# An antibody Fv against a DUF86 domain-containing protein

The binder covers a largely helical surface of a DUF86 domain-containing protein from Sphingomonas oligophenolica, where acidic side chains lie among small hydrophobic patches. All structures and binding changes here are computed predictions, not observations.

Target: MSSRRVADRLTDVIDNIDAIARYIGTSTFEDYAADRLRKDATERCLERIIEAVVKIGNEQMSVVDPAFPVERARGLGNMLRHAYEEIDEGLIYNVVVDELPRLRAACAAALAS

Starting Fv: VH: EVQLVESGGGLVQPGKSLKLSCEASGFYFKYADMHWVRQAPGRGLESVAYINSDGSDIKYADAVKGRFTVSRDNAKNLLFLQMNILKSEDTAMYYCARGTSELAYWGQGTMVTVSS VL: DIQMTQSPSSLPASLGDRVTINCQASQDVYHALNWYQQKPGKAPKLLIYYATALEDGVPSRFSGSGSGRDSSFTISSLESEDIGSYYCQQSKTIPGTFGPGTKLEIK

In silico complex, binder last:
Amino acid sequence: MSSRRVADRLTDVIDNIDAIARYIGTSTFEDYAADRLRKDATERCLERIIEAVVKIGNEQMSVVDPAFPVERARGLGNMLRHAYEEIDEGLIYNVVVDELPRLRAACAAALAS
Amino acid sequence: EVQLVESGGGLVQPGKSLKLSCEASGFYFKYADMHWVRQAPGRGLESVAYINSDGSDIKYADAVKGRFTVSRDNAKNLLFLQMNILKSEDTAMYYCARGTSELAYWGQGTMVTVSS
Amino acid sequence: DIQMTQSPSSLPASLGDRVTINCQASQDVYHALNWYQQKPGKAPKLLIYYATALEDGVPSRFSGSGSGRDSSFTISSLESEDIGSYYCQQSKTIPGTFGPGTKLEIK
């Protein structure tokens, strides 16, 4: 994958993380869990983030963030596509809070270099 | 509001055991990766143990391997640190912390003193 | 095994000063480096993650820079509430390794 194509996918990751941040705003988990529109929008953006990371691939993601867990991300993406009855809004909210900030910072740093 | 409250610290003799607890609230504990971090009096921070959300990935600092065991009870929102064969160099404030790579949430700590 | 060092170990400074603390890793940690503040008697507080990203609610006078083996943390204009100890932590591996800390004191 060309460096320009990787840059486009990194930009997509950042854009979707920022969209999630706007959708959630200052809402608590309880507010999030009660709002189907916000949940659906967040899940869709997370799907797009994971698709971009998977298409970047393990080798190039190890340059972006050597500690990024690409296989865990792939598993979450499969769950989002195929297991809607099992989608746990608590898991999604925790990924947003605990995982996405570092991913955004890593993508931003890679684009700046 | 995220809260982490450690308990179980105290004064203990070398060679003895102690079990620390950390009670979590204000978030879904079962989805969070957790850490124990310690700080000897007047000294810096030292990672002790890591446990991922379902307990399938556990890591320890070399200084505590084979002596300390981290565990969790996700139904009760509790994180534990079983400390066996305690040594004077284990004297420290013990913090529980939430996060995968950066630790954004910390408890107030519980003090463990290992002395004869 | 990634070992971390910090310099200086103690830093007296005056209000309004620009303060810089340095952190060195024994191997390349890329941008995987965090900075924490610990005020006396309190738990540590995350300020900077991934070398340069500011944690939510942290004042913009705090910043981080660098990558690889060398990183730095800067307070652009020191305020009285900034007294405390500052720790870097590599986050390339889990659990991350902390630096020994820098004690920041007001002259």
């Amino acid at each position: 994958m060309s460096s320009r194509r990787v840059a486009d996918r990194l930009t997509d990751v950042i854009d979707n993380i920022d969209a999630i941040a706007r959708y959630i705003g200052t809402s608590t988990f309880e507010d999030y869990a009660a709002d189907r529109l916000r949940k659906d929008a967040t899940e869709r953006c997370l799907e797009r983030i994971i698709e971009a990371v998977v298409k970047i691939g393990n080798e190039q993601m190890s340059v972006v963030d050597p500690a990024f867990p690409v296989e865990r991300a792939r598993g979450l993406g499969n769950m989002l596509r195929h297991a809607y009855e099992e989608i746990d809004e608590g898991l999604i909210y925790n990924v947003v809070v605990d995982e996405l900030p570092r991913l955004r910072a890593a993508c931003a740093a890679a684009l700046a270099s | 509001e995220v809260q982490l409250v450690e308990s179980g610290g105290g004064l203990v003799q070398p060679g003895k055991s102690l079990k620390l607890s950390c009670e979590a609230s204000g978030f879904y504990f079962k989805y969070a990766d957790m850490h124990w971090v310690r700080q000897a009096p007047g000294r810096g921070l030292e990672s002790v143990a890591y446990i991922n959300s379902d307990g399938s990935d556990i890591k320890y600092a070399d200084a505590v391997k084979g002596r300390f065991t981290v565990s969790r009870d996700n139904a009760k929102n509790l994180l534990f640190l079983q400390m066996n064969i305690l040594k004077s160099e284990d004297t420290a404030m013990y913090y529980c912390a939430r996060g995968t790579s950066e630790l954004a949430y910390w408890g107030q700590g519980t003090m463990v003193t290992v002395s004869s | 095994d990634i070992q971390m060092t910090q310099s200086p170990s103690s830093l007296p400074a005056s209000l309004g000063d620009r303060v810089t603390i340095n952190c060195q890793a024994s191997q390349d940690v890329y941008h995987a480096l965090n900075w924490y503040q610990q005020k006396p008697g309190k738990a540590p507080k995350l300020l900077i993650y991934y070398a340069t990203a500011l944690e939510d609610g942290v004042p913009s006078r705090f910043s981080g820079s660098g990558s690889g083996r060398d990183s730095s943390f800067t307070i652009s204009s020191l305020e009285s509430e900034d007294i405390g100890s500052y720790y870097c932590q590599q986050s390339k591996t889990i659990p991350g390794t902390f630096g020994p800390g820098t004690k920041l004191e007001i002259k």

Numbering is sequential along each chain. The heavy chain meets target F29 and the stretch from D88 to R102, while the light chain covers target V64 to P66 and P101 to A109. The starting Fv is the current lead until a design outranks it.

## Around target D98 and R102

The first design, R to N at heavy position 98, renders the binder far less sticky in the prediction. This CDR-H3 arginine forms a salt bridge with target D98 and a hydrogen bond to target N94. With the shorter, neutral asparagine, the pose is too uncertain to read contacts from, so the cause stays open. The arginine remains.

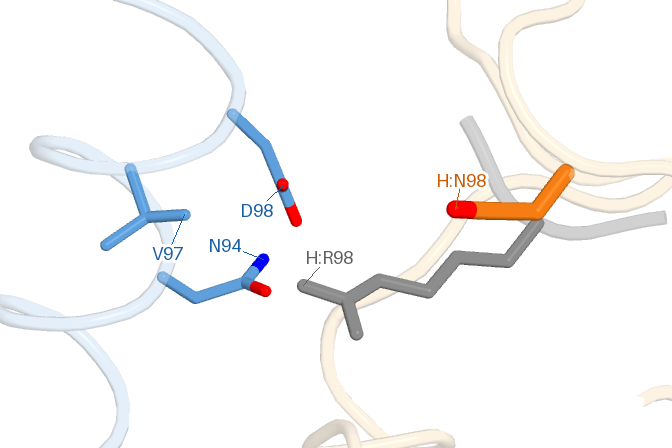
Heavy R to N at position 98 near target N94, V97 and D98, with the old side chain gray, the new one orange and target residues blue. Each close-up shows one of several predicted models, with close polar atoms joined by dashes; the description keeps to bonds found in a majority of the models.

After S to I at light position 91, the modelled interface is less stable. Isoleucine in CDR-L3 keeps the backbone hydrogen bond to target R102 but replaces serine's side-chain bond with nonpolar contact, and heavy S101 loses touch with that arginine. A small polar group seems the better neighbour for its charge, and serine stays.

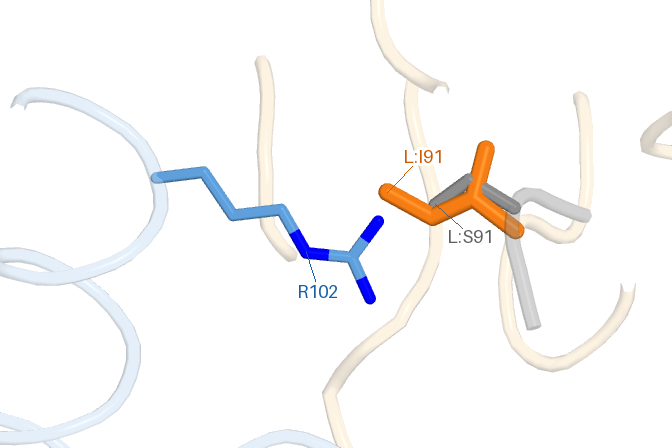
Light S to I at position 91 beside target R102.

## CDR-H1 and the flanks of the site

With Y to R at heavy position 28 and Y to F at heavy position 31, the binder is predicted to bind about as before. Arginine still lies against target F29 and G90 and adds a salt bridge to target D88. Phenylalanine covers the same patch as tyrosine but loses the hydrogen bonds to target D88 and N94. Gain and loss may cancel, and neither substitution is kept.

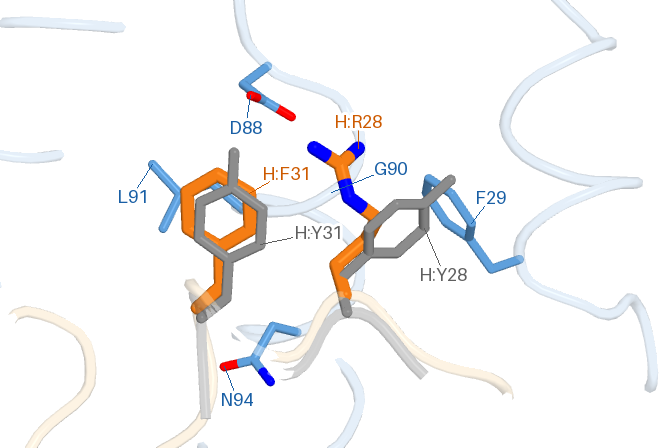
Heavy Y to R at position 28 and Y to F at position 31, with target F29, D88, G90, L91 and N94.

The design with A to R at heavy position 104 and A to Y at light position 32 has improved predicted binding. Both alanines offer the target little. Arginine reaches from CDR-H3 to hydrogen-bond with the backbone of target V97 and rest against P101. Tyrosine in CDR-L1 hydrogen-bonds to target D65 and the A67 backbone. Longer side chains plausibly bridge gaps at both places, though their shares cannot be separated. This becomes the current lead.

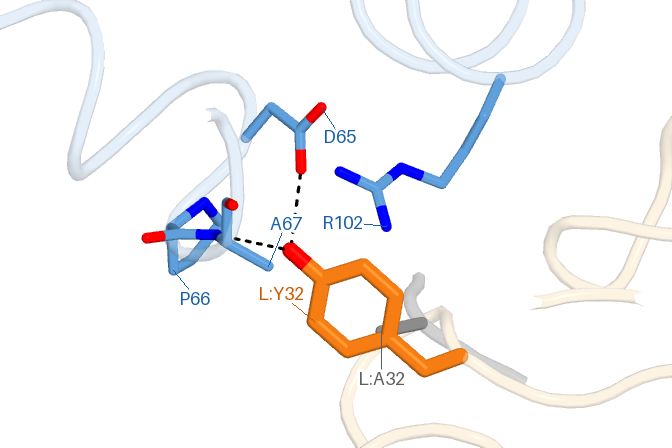
Light A to Y at position 32, with target D65, P66, A67 and R102.

In silico, T to S at heavy position 100 together with Y to N at light position 30 should raise affinity. In the current lead, threonine only grazes target D98 and E99, whereas serine hydrogen-bonds to target E99 and R102. Heavy E102 also gains a salt bridge to target R102. Asparagine gives up tyrosine's hydrogen bonds to the target V63 and V64 backbone, so the benefit may come from CDR-H3 settling closer, though neither substitution is tested alone. Both are carried forward.

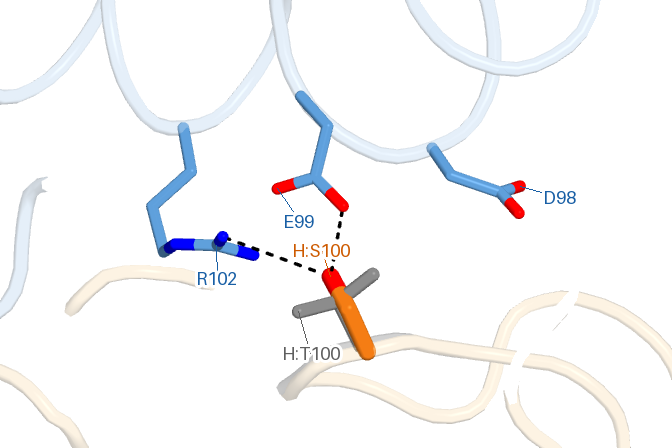
Heavy T to S at position 100, with target D98, E99 and R102.

## Aromatic side chains across both chains

Y to W at light position 49 makes the modelled binder far less sticky. At this framework position, either ring lies against target P101 and R102. With tryptophan, however, heavy R104 and Y105 lose their hold on target V97, and R104 also leaves P101. The larger ring probably crowds CDR-H3, and tyrosine stays.

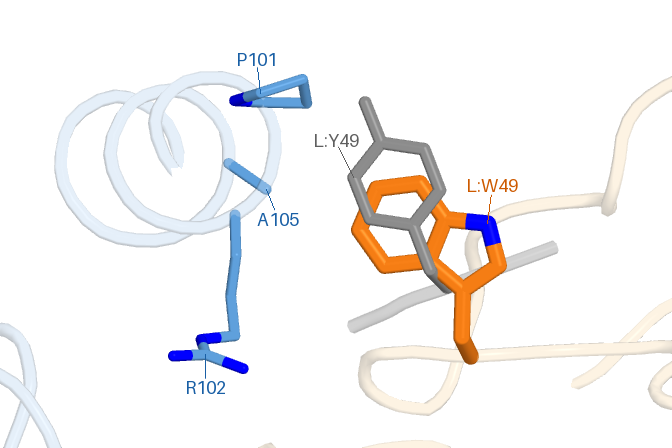
Light Y to W at position 49, with target P101, R102 and A105.

The computed interface is less stable after Y to L at light position 32. Leucine still touches target A67 but loses P66, and it cannot hydrogen-bond to target D65 or the A67 backbone. This suggests that tyrosine's reach and hydroxyl both matter. The current lead stands.

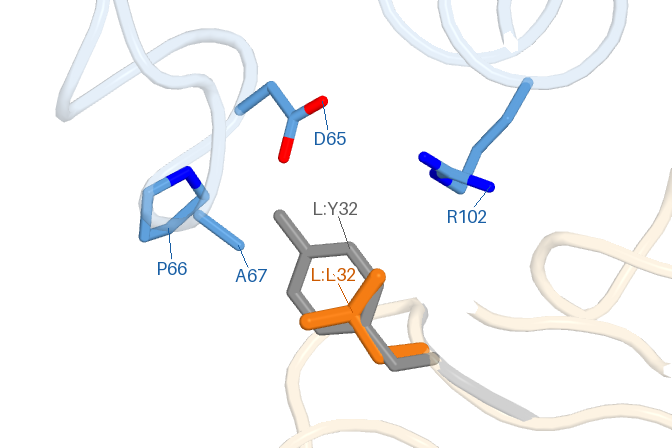
Light Y to L at position 32, with target D65, P66, A67 and R102.

After Y to R at heavy position 31 and Y to I at light position 49, the binder is expected to bind more loosely. Arginine forms a salt bridge with target D88 but covers less of the neighbouring surface. Isoleucine keeps contact with target P101 and R102, while heavy S100 and light Y50 lose theirs with R102. Either lost ring could be responsible, and both tyrosines remain.

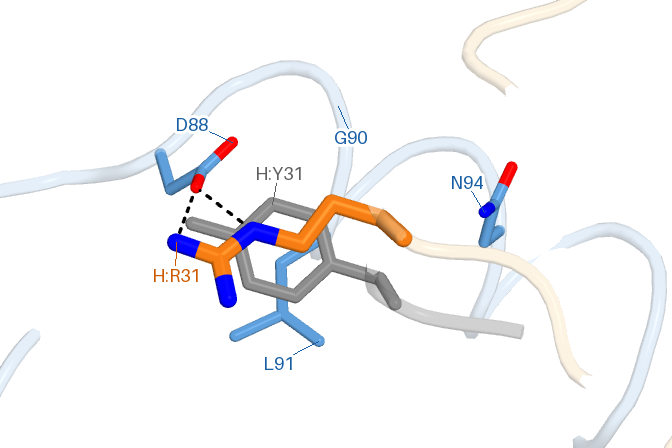
Heavy Y to R at position 31, with target D88, G90, L91 and N94.

Predicted binding improves with Y to P at heavy position 28. Proline keeps contact with target F29 and G90 and adds Y93, while giving up target D88 and a backbone hydrogen bond to N94. Its compact ring may fit this hydrophobic patch and stiffen CDR-H1. This design is now the current lead.

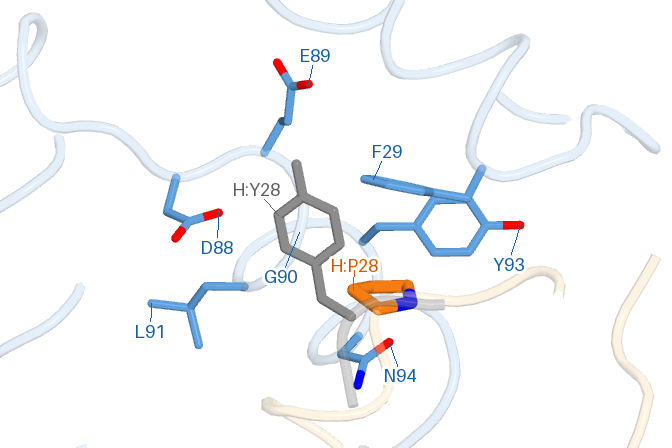
Heavy Y to P at position 28, with target F29, D88, G90, Y93 and N94.

## CDR-H3 and the surrounding loops

In silico, R to H at heavy position 104 with Y to N at light position 32 should sharply lower affinity. Histidine makes no lasting contact where arginine reaches target V97 and P101. Asparagine hydrogen-bonds to target R102 instead of D65 and A67, and the salt bridge from heavy E102 disappears. Both replacements look too short for the original contacts, and neither is kept.

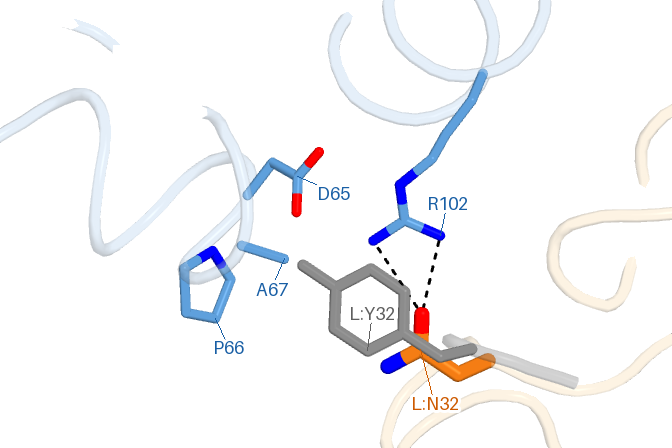
Light Y to N at position 32, with target D65, P66, A67 and R102.

F to I at heavy position 27 plus Y to D at heavy position 105 leaves the modelled binder about as sticky as before. Neither residue at position 27 engages the target steadily. Aspartate loses tyrosine's contact with target V97, and heavy S100 shifts its hydrogen bonding from target E99 toward D98. The tyrosine contact appears dispensable here, but the current lead is unchanged.

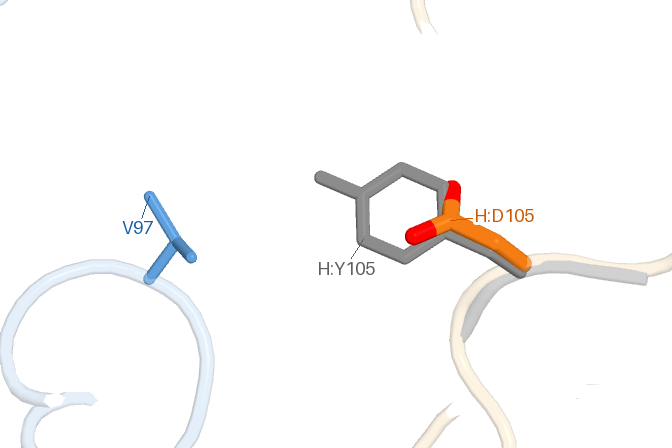
Heavy Y to D at position 105 near target V97.

With G to D at heavy position 26 and R to G at heavy position 98, the predicted interface is about as stable as before. Aspartate reaches target T28 and E30, which glycine does not hold, and hydrogen-bonds to the E30 backbone despite their like charges. Losing arginine removes the links to target N94 and D98, though heavy S100 gains bonding to D98. These new contacts may compensate, so the arginine is not indispensable in every setting. Neither substitution is adopted.

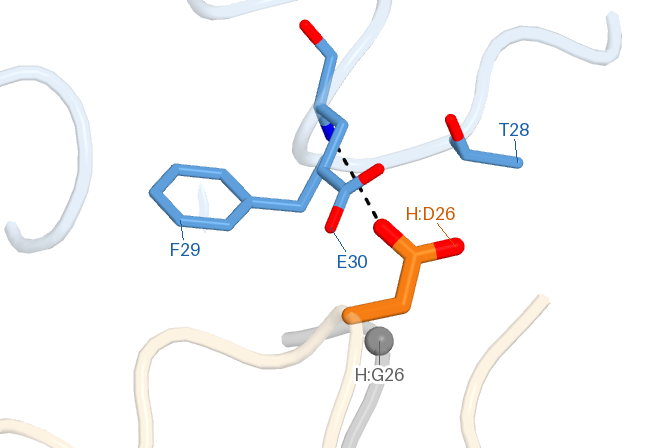
Heavy G to D at position 26, with target T28, F29 and E30.

After F to M at heavy position 27 and S to E at heavy position 100, the binder is predicted to bind more loosely. Methionine adds contact with target Y93 and V97. Glutamate finds a salt bridge to target R72, but sits beside the negative target E99 and loses serine's hydrogen bonds. Heavy S101 and E102 also release target R102. Repulsion and bulk at position 100 are plausible causes, and the current lead stands.

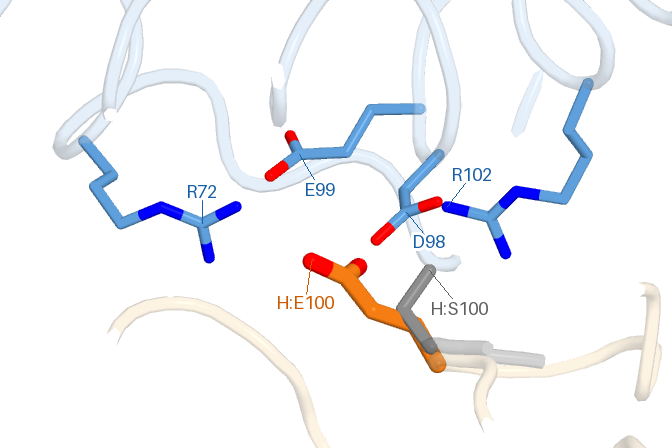
Heavy S to E at position 100, with target R72, D98, E99 and R102.

Predicted binding is severely impaired by Y to D at light position 50. This CDR-L2 tyrosine lies across target R102, A105 and A106 and hydrogen-bonds to the V64 backbone. Aspartate retains only contact with target A105 and a bond to the A106 backbone, and heavy S101 and E102 again lose target R102. The ring may help position that arginine for CDR-H3, and it stays.

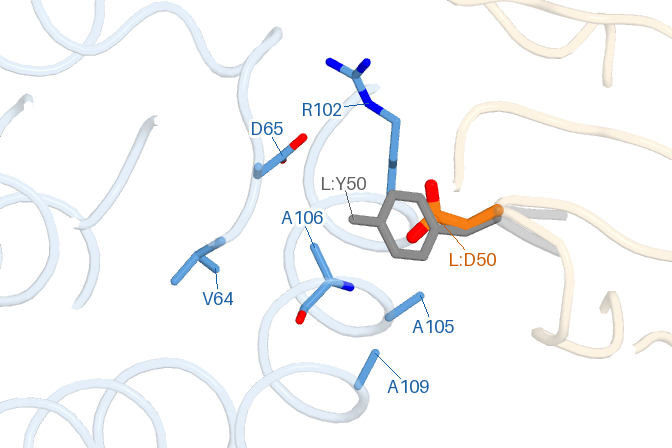
Light Y to D at position 50, with target V64, D65, R102, A105 and A106.

In silico, A to Q at heavy position 32 with S to T at heavy position 101 should greatly lower affinity. Glutamine hydrogen-bonds to target N94 and D98, which alanine only brushes, and threonine bonds to target R102, which serine rests against. Yet heavy S100 loses target E99, and heavy R104 loses target V97 and P101. Added bulk at either position may displace CDR-H3, and neither substitution is kept.

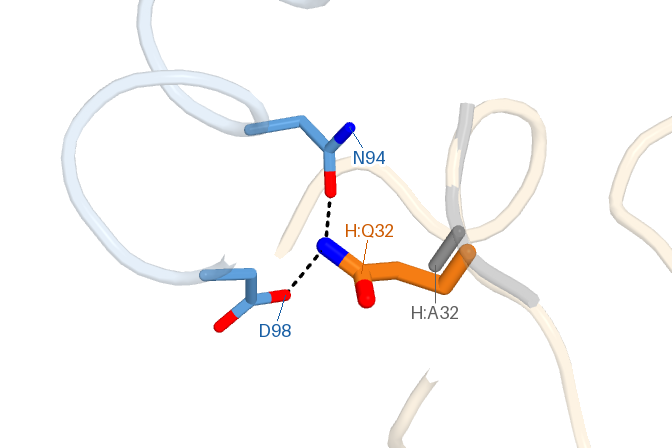
Heavy A to Q at position 32, with target N94 and D98.

## What the target surface favors

The best design combines heavy P28, S100 and R104 with light N30 and Y32. Its modelled interface is confident, and its predicted binding is far better than that of the starting Fv.

Final Fv: VH: EVQLVESGGGLVQPGKSLKLSCEASGFPFKYADMHWVRQAPGRGLESVAYINSDGSDIKYADAVKGRFTVSRDNAKNLLFLQMNILKSEDTAMYYCARGSSELRYWGQGTMVTVSS VL: DIQMTQSPSSLPASLGDRVTINCQASQDVNHYLNWYQQKPGKAPKLLIYYATALEDGVPSRFSGSGSGRDSSFTISSLESEDIGSYYCQQSKTIPGTFGPGTKLEIK

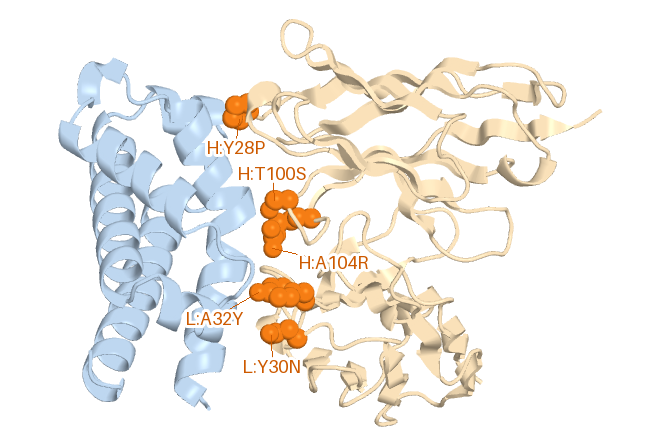
The final complex, with the target pale blue, the binder pale orange and side chains that differ from the start as orange spheres.

The predictions favor small polar residues around target E99 and R102, namely heavy S100 and S101 and light S91, with heavy E102 supplying the opposite charge to R102. Farther out, they favor reach: heavy R104 to the target V97 backbone and light Y32 to target D65 and A67. Light Y49 and Y50 suit the target helix from P101 to A106. In CDR-H1, proline at position 28 suits target F29, G90 and Y93, and an aromatic ring at position 31 suits G90 and L91. Heavy R98 is worth keeping opposite target D98 unless other contacts replace it.

The predictions discourage extra bulk in or beside CDR-H3, a negative charge next to target E99, and shorter side chains at light positions 32 and 50. A new hydrogen bond or salt bridge appears to offer little when it disturbs the contacts around target V97 and R102.